# Nanobody variants against Spiroplasma dephospho-CoA kinase

Target, dephospho-CoA kinase from Spiroplasma: MKIIGVSGFIGSGKSTMLEHLSENPRIKVIEADKISKYVIYNKKILNFLKKFIPNSIENEKIERTVLRSELFNNHKLNEKFTKVAWPLISKEINLLIKKEINSDLIFVEAAVISGIKVKFDKTILLVKDNSQRIDRVRNRDNRDLKEIDSITEFQFKKLRKYKFDYILENNSDKQSFFKSIDDLIEKIKSED

Starting nanobody, numbered sequentially along the chain: QVQLVESGGGLVQPGGSLRLSCAASGFNFSSSIMYWVRQPPGKGLEWVSGIVISYDLKIYADSVEGRFTIIRDNDKKMVYLQMTSLKTEDTAVYYCAKGNLIDRKGASLYEGQGTQVTVSS

The predicted pose of the binder on its target:
Amino acid sequence: MKIIGVSGFIGSGKSTMLEHLSENPRIKVIEADKISKYVIYNKKILNFLKKFIPNSIENEKIERTVLRSELFNNHKLNEKFTKVAWPLISKEINLLIKKEINSDLIFVEAAVISGIKVKFDKTILLVKDNSQRIDRVRNRDNRDLKEIDSITEFQFKKLRKYKFDYILENNSDKQSFFKSIDDLIEKIKSED
Amino acid sequence: QVQLVESGGGLVQPGGSLRLSCAASGFNFSSSIMYWVRQPPGKGLEWVSGIVISYDLKIYADSVEGRFTIIRDNDKKMVYLQMTSLKTEDTAVYYCAKGNLIDRKGASLYEGQGTQVTVSS
């Protein structure tokens, strides 16, 4: 069983890739964002939010849009949050990996995989043309351009220093992209 | 029609420098992944360096990291490979290539004619 790390810039087609992967019963997909949705209610994180980002939390309910905005607009605050949150998220991901018994591959996806304390056998960066991915986010997610740029800049600063084993392009049609994913999977399975 | 034309090769002494050029046409340069591969005498293809043009994201093989720099010029649709501290092991035909996957440690496809780099005393 091999553990594959995946990152991609916002709008690069990560969800499309993960949906395709999930169709294979011998592939497990773990998304750090989905893990974070319940891990952020850990007492250590709640205490951090109450102290440093109180406008993101009320009555122990977290406003994720506010939290996201505060973190991308304040680099120092984001670093402090990351030091608290990522170890807890990584612990949960490692528990899920240990429980997995029926998969040939486990894909762990995160916006910034370099922050996850998981031992990866291989790592993939998903890329898409800047104008195309921005148009995709605007049309699908209805996000503000300033937020897209902030997320992109944060991801670029972290991801450009990480030595990915593979960089995969998503600039073609959907079927060609799926074939590229399947070909890469077979390549990874054949490598020892 | 995709066209990639390599140039700038030559004979250089160990420790020397060369700058290879790749002129690109027939595709959307700014949205491409481009890379350099090389074929040493009597050996297979070896991936050298790659770039995701849209992000200026540069990647290097371990054997050339710190010595080679990949450079884009969007206006001229050129990719360069600035080579320094050249070693006899860098002797090869160098090819410029375009693709949808960078495999940092594996073989890659290429289409150009190549340019010869010879590092010899």

Nothing here comes from experiment: structures and binding effects alike are computational predictions.

## 1. I59V

I59V makes a better predicted binder than the starting design and becomes the incumbent. Binder Ile59 rests against Ile167, on a strand of the target, and valine keeps that contact with one carbon fewer. Both side chains are branched and nonpolar, which suits an isoleucine partner, and the contacts do not explain the preference for valine.

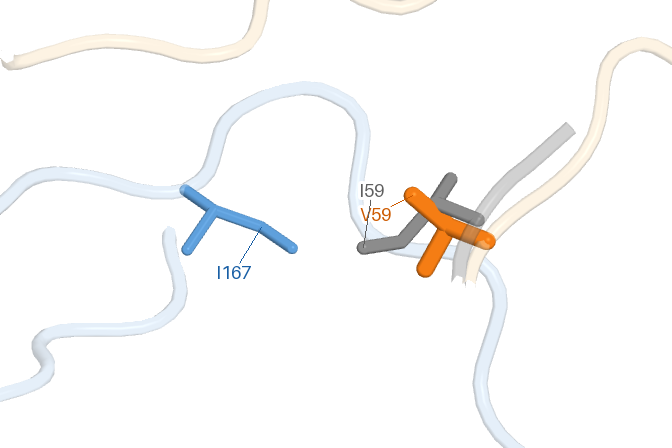
I59V beside target Ile167, with the old side chain in gray, the new one in orange and the target in blue. Throughout, dashed lines are the polar contacts of just the one model drawn; the description keeps to bonds found in a majority of the models.

## 2. N100D

With N100D, predicted affinity decreases, so Asn100 stays. Aspartate preserves the main-chain hydrogen bond with target Glu169, but loses asparagine's packing against that residue and its hydrogen bond to target Ser180. The two side chains are similar in shape, so the likely problem is a negative charge placed beside a glutamate.

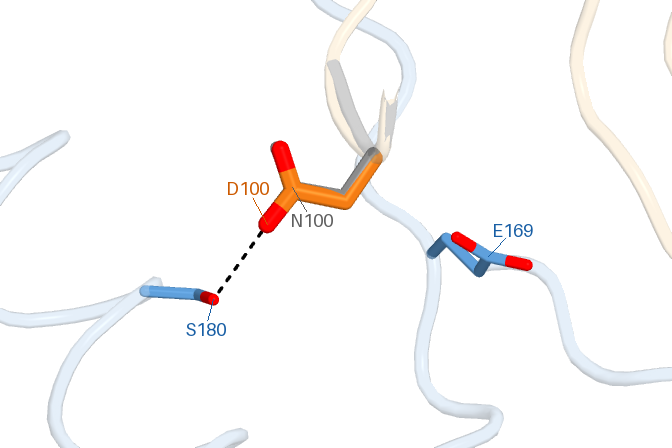
N100D with target Glu169 and Ser180.

## 3. L57D and D103Y

The mutant carrying L57D and D103Y is a far poorer predicted binder, and neither edit is kept. In the incumbent, Leu57 lies against target Phe156 and Arg160, while Asp103 contacts target Tyr166 and forms a salt bridge with target Lys187. The mutant cannot be placed reliably on the target. Putting a charge on a nonpolar contact and removing a salt bridge could each be costly, but their effects cannot be separated here.

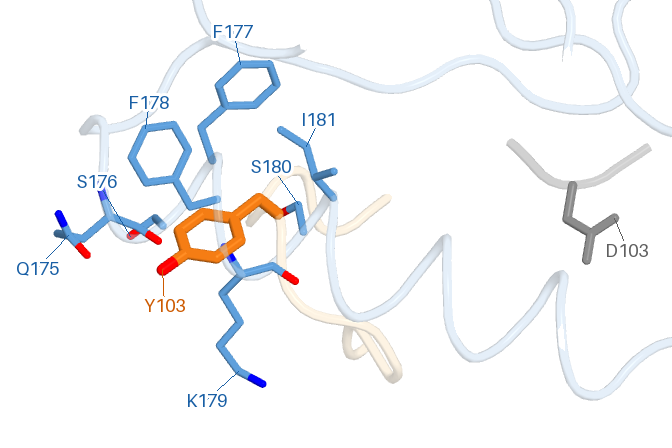
D103Y, overlaid on the earlier design's pose, with target residues Gln175 through Ile181.

## 4. A107L

Predicted affinity decreases sharply with A107L, and the incumbent keeps Ala107. Alanine and leucine both only graze target Lys187, so the contacts do not account for the loss. The larger side chain might disturb the binder's CDR3 loop, which supplies much of the interface, but that is conjecture.

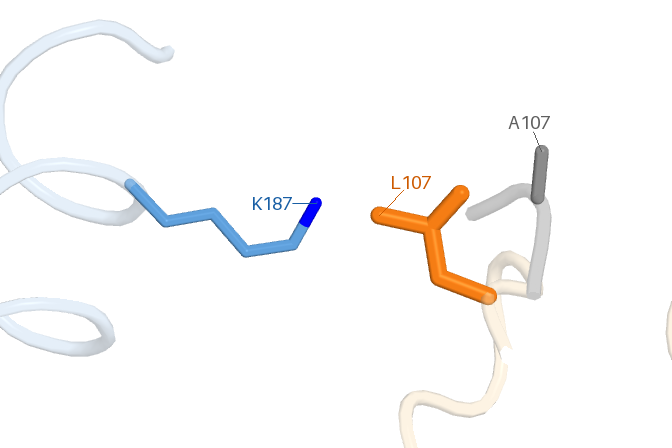
A107L near target Lys187, with the old binder superimposed on the new pose.

## 5. I102T

I102T gives a much poorer predicted binder and is dropped. Binder Ile102 meets target Ile167 in two ways, through a main-chain hydrogen bond and through packing. With threonine, no dependable binding arrangement emerges. Threonine retains the branched shape but is smaller and carries a hydroxyl, which suggests that this position needs a well-fitted nonpolar side chain to support the backbone pairing.

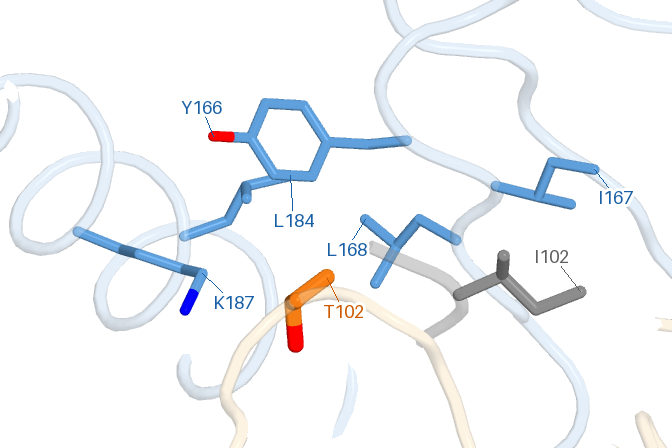
I102T, overlaid on the earlier design's pose, with target Tyr166, Ile167, Leu168, Leu184 and Lys187.

## 6. D103P and R104Q

Together, D103P and R104Q greatly decrease predicted affinity, leaving the incumbent in place. The mutant's position on the target is too uncertain to assign contacts. Proline cannot reproduce the salt bridge from binder Asp103 to target Lys187, and it constrains the backbone next to the main-chain hydrogen bond between binder Arg104 and target Asp165. Glutamine would remove a positive charge close to target Lys163, but any such relief appears outweighed. Neither edit can be blamed alone.

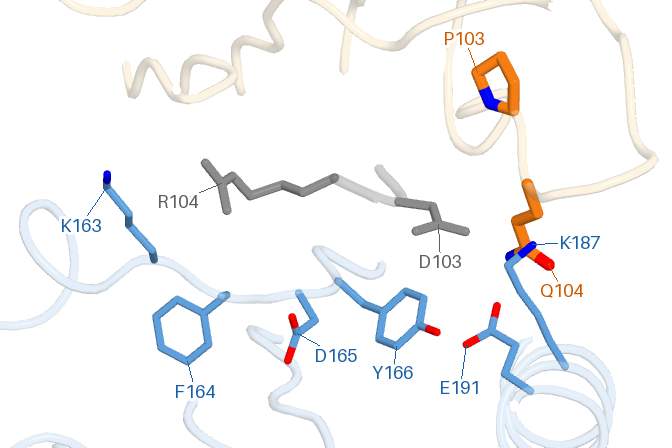
D103P and R104Q, overlaid on the earlier design's pose, with target Lys163 through Tyr166, Lys187 and Glu191.

## 7. S54Y and K105H

S54Y with K105H increases predicted affinity, and both join I59V in the incumbent. Binder Ser54 engages only target Asn130. Tyrosine keeps the hydrogen bond from its own backbone to that residue, spreads across target Val127, Lys128 and Asp129, and hydrogen-bonds to target Glu169. Binder Lys105 has no lasting partner, whereas histidine packs against target Asp165 and hydrogen-bonds to it.

Elsewhere, binder Ser31 gains a hydrogen bond to target Asp129, and binder Asn100 loses its packing against target Glu169. Both edits add plausible contacts, so the gain belongs to the pair.

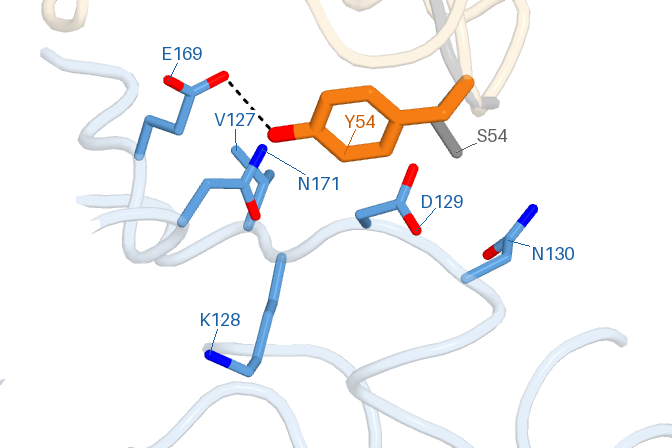
S54Y with target Val127 through Asn130, Glu169 and Asn171.

## 8. Y54H

The Y54H mutant is a poorer predicted binder, so Tyr54 is retained. Histidine touches target Asn130 and hydrogen-bonds to it, but gives up the packing along target Val127 to Asp129 and the hydrogen bond to target Glu169. Binder Asn100 regains its packing against that glutamate. Tyrosine's larger ring and distant hydroxyl seem better able to span the target's loop and neighboring strand.

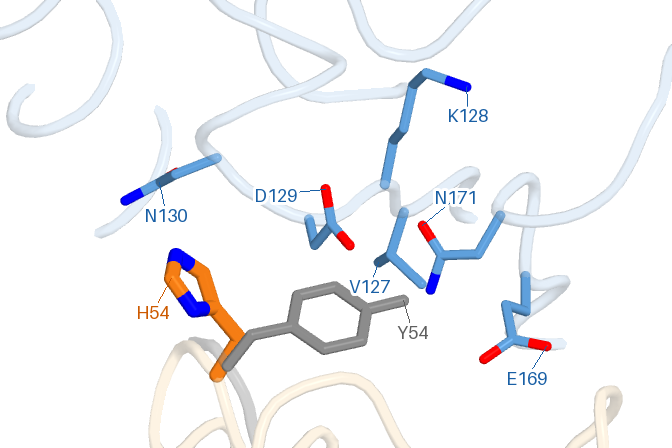
Y54H with target Val127 through Asn130, Glu169 and Asn171.

## 9. L101F

L101F decreases predicted affinity and is not carried forward. Binder Leu101 sits among target Tyr166, Leu168 and Leu184, a hydrophobic patch between a strand and a helix. Phenylalanine trades the Leu168 contact for one with target Lys187, while binder Asn100 again packs against target Glu169. The flat ring probably fits this patch less well than leucine's branched tip.

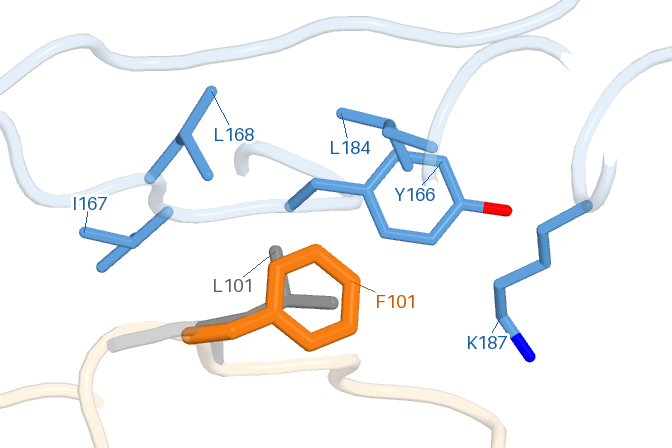
L101F with target Tyr166, Ile167, Leu168, Leu184 and Lys187.

## 10. Y55T

Y55T yields a poorer predicted binder, and the incumbent stands. Binder Tyr55 packs against target Phe9, Val127 and Asn130, and forms hydrogen bonds to target Arg133 and the backbone of target Lys128. Threonine merely brushes target Asn130 and Phe156. Although it also has a hydroxyl, it appears too short to fill this site or reach those polar partners.

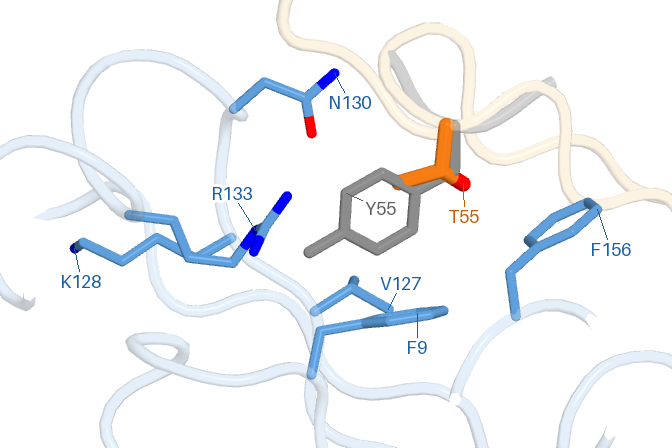
Y55T with target Phe9, Val127, Lys128, Asn130, Arg133 and Phe156.

## 11. V52D and Y55P

When V52D is combined with Y55P, predicted affinity decreases steeply, and both edits are discarded. No trustworthy model of the complex results. Binder Val52 lies against target Val127 and Ile167, a nonpolar surface ill suited to a carboxylate. Proline removes the ring and hydroxyl of binder Tyr55 and may also reshape the CDR2 loop. Either edit, or both, could be responsible.

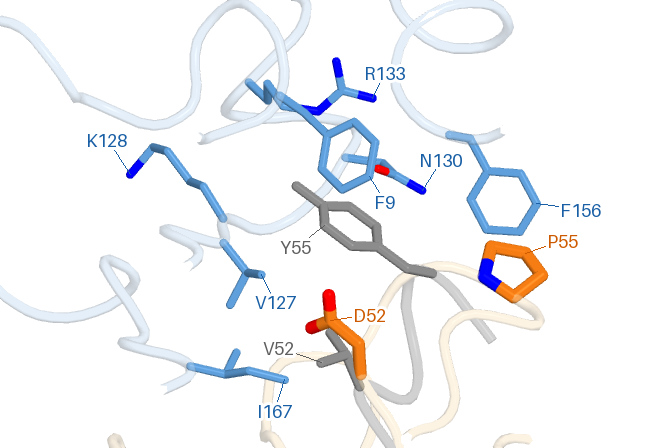
V52D and Y55P with target Phe9, Val127, Lys128, Asn130, Arg133, Phe156 and Ile167.

## 12. Y55D

Y55D is a far poorer predicted binder than the incumbent, which keeps Tyr55. Aspartate holds none of tyrosine's contacts and finds no stable replacement, even with positively charged target Arg133. Neighboring binder Tyr54 also loses its hydrogen bond to target Glu169. Like threonine, aspartate lacks the ring, and its larger penalty may reflect the added cost of bringing a charge toward target Phe9 and Val127.

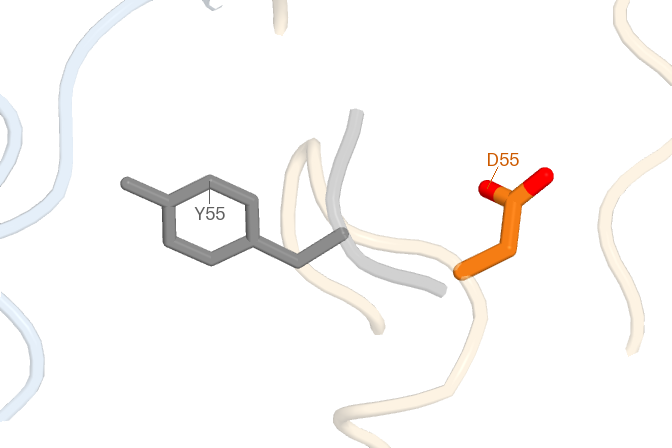
Y55D, with the old binder superimposed on the new pose and no target residue near enough to draw.

## 13. I102W

I102W brings a large decrease in predicted affinity, so Ile102 remains. Tryptophan keeps the main-chain hydrogen bond and packing with target Ile167, and adds contact with target Tyr166. Elsewhere, however, binder Tyr54 loses its hydrogen bond to target Glu169, binder Leu57 leaves target Phe156, and binder Arg104 loses its hydrogen bond to the backbone of target Phe164. The bulky ring may shift the whole binder. Taken with I102T, this suggests a position with little tolerance for a change of fit.

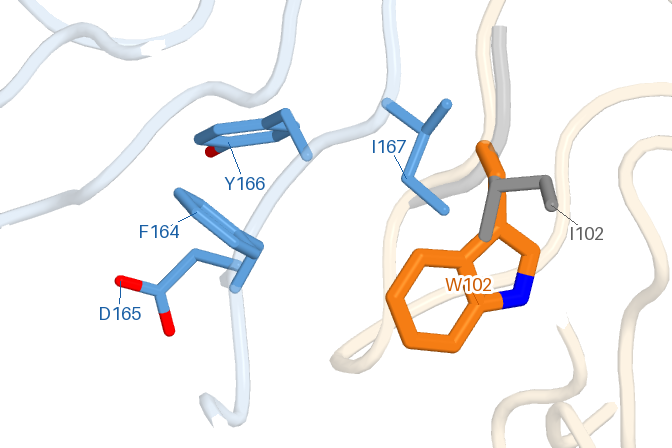
I102W with target Phe164, Asp165, Tyr166 and Ile167.

## 14. V52I

V52I leaves predicted affinity essentially unchanged, and the incumbent keeps Val52. Valine touches target Val127 and Ile167, while isoleucine touches only the latter. The site seems to accept a slightly larger aliphatic side chain without benefiting from it.

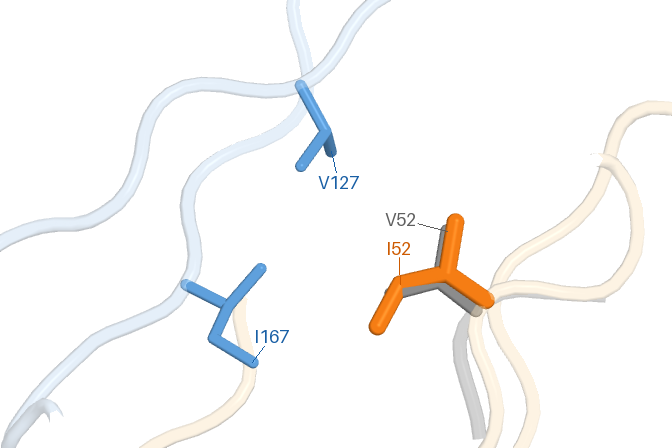
V52I with target Val127 and Ile167.

## 15. I33M

With I33M, predicted affinity increases, and the mutant becomes the incumbent. Binder Ile33 contacts only target Glu169, whereas methionine keeps that contact and also reaches target Ile167. Binder Tyr54 gains packing against the same glutamate. The longer, flexible side chain probably covers this face of the target strand more completely.

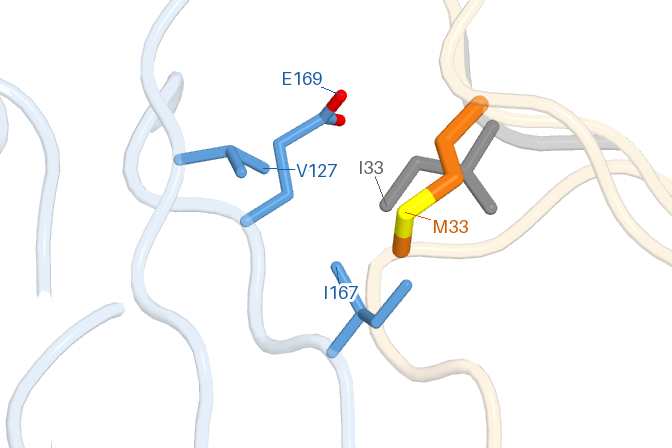
I33M with target Val127, Ile167 and Glu169.

## The resulting design

The best design carries I33M, S54Y, I59V and K105H. It is a far better predicted binder than the start, and its interface is modelled with confidence.

Final sequence: QVQLVESGGGLVQPGGSLRLSCAASGFNFSSSMMYWVRQPPGKGLEWVSGIVIYYDLKVYADSVEGRFTIIRDNDKKMVYLQMTSLKTEDTAVYYCAKGNLIDRHGASLYEGQGTQVTVSS

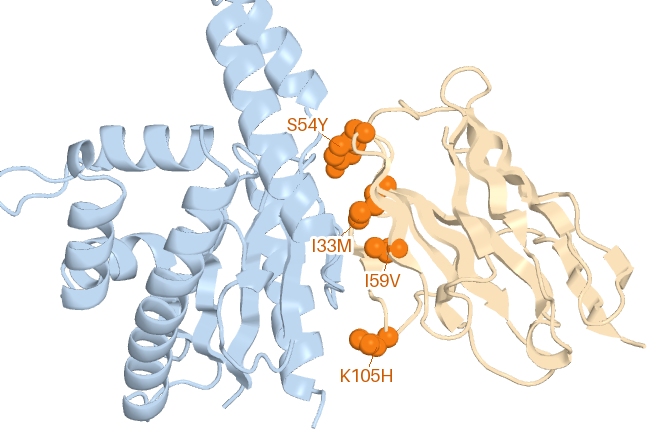
The whole final complex, with the target in pale blue, the binder in pale orange and side chains that differ from the start as orange spheres.

## What this target wants from a binder

The predictions favor a binder whose backbone at positions 100, 102 and 104 pairs with that of target Glu169, Ile167 and Asp165. Along this stretch of the binder, they prefer neutral asparagine at 100, leucine at 101 for the patch between strand and helix, and isoleucine at 102. Binder Asp103 forms a salt bridge with target Lys187, and binder Arg104 and His105 engage target Asp165, though none of these positions is tested alone.

Around target Val127 and Ile167, the favored binder side chains are nonpolar: methionine at 33, valine or isoleucine at 52, and valine at 59. Tyrosines at binder positions 54 and 55 combine broad packing with hydrogen bonds, and binder Leu57 covers target Phe156 and Arg160.

The predictions disfavor aspartate at binder positions 55 and 100, smaller replacements for either tyrosine, aromatic rings at 101 or 102, threonine at 102 and leucine at 107. Aspartate at 52 or 57, proline at 55 and loss of Asp103 also look risky, although that evidence comes only from paired edits.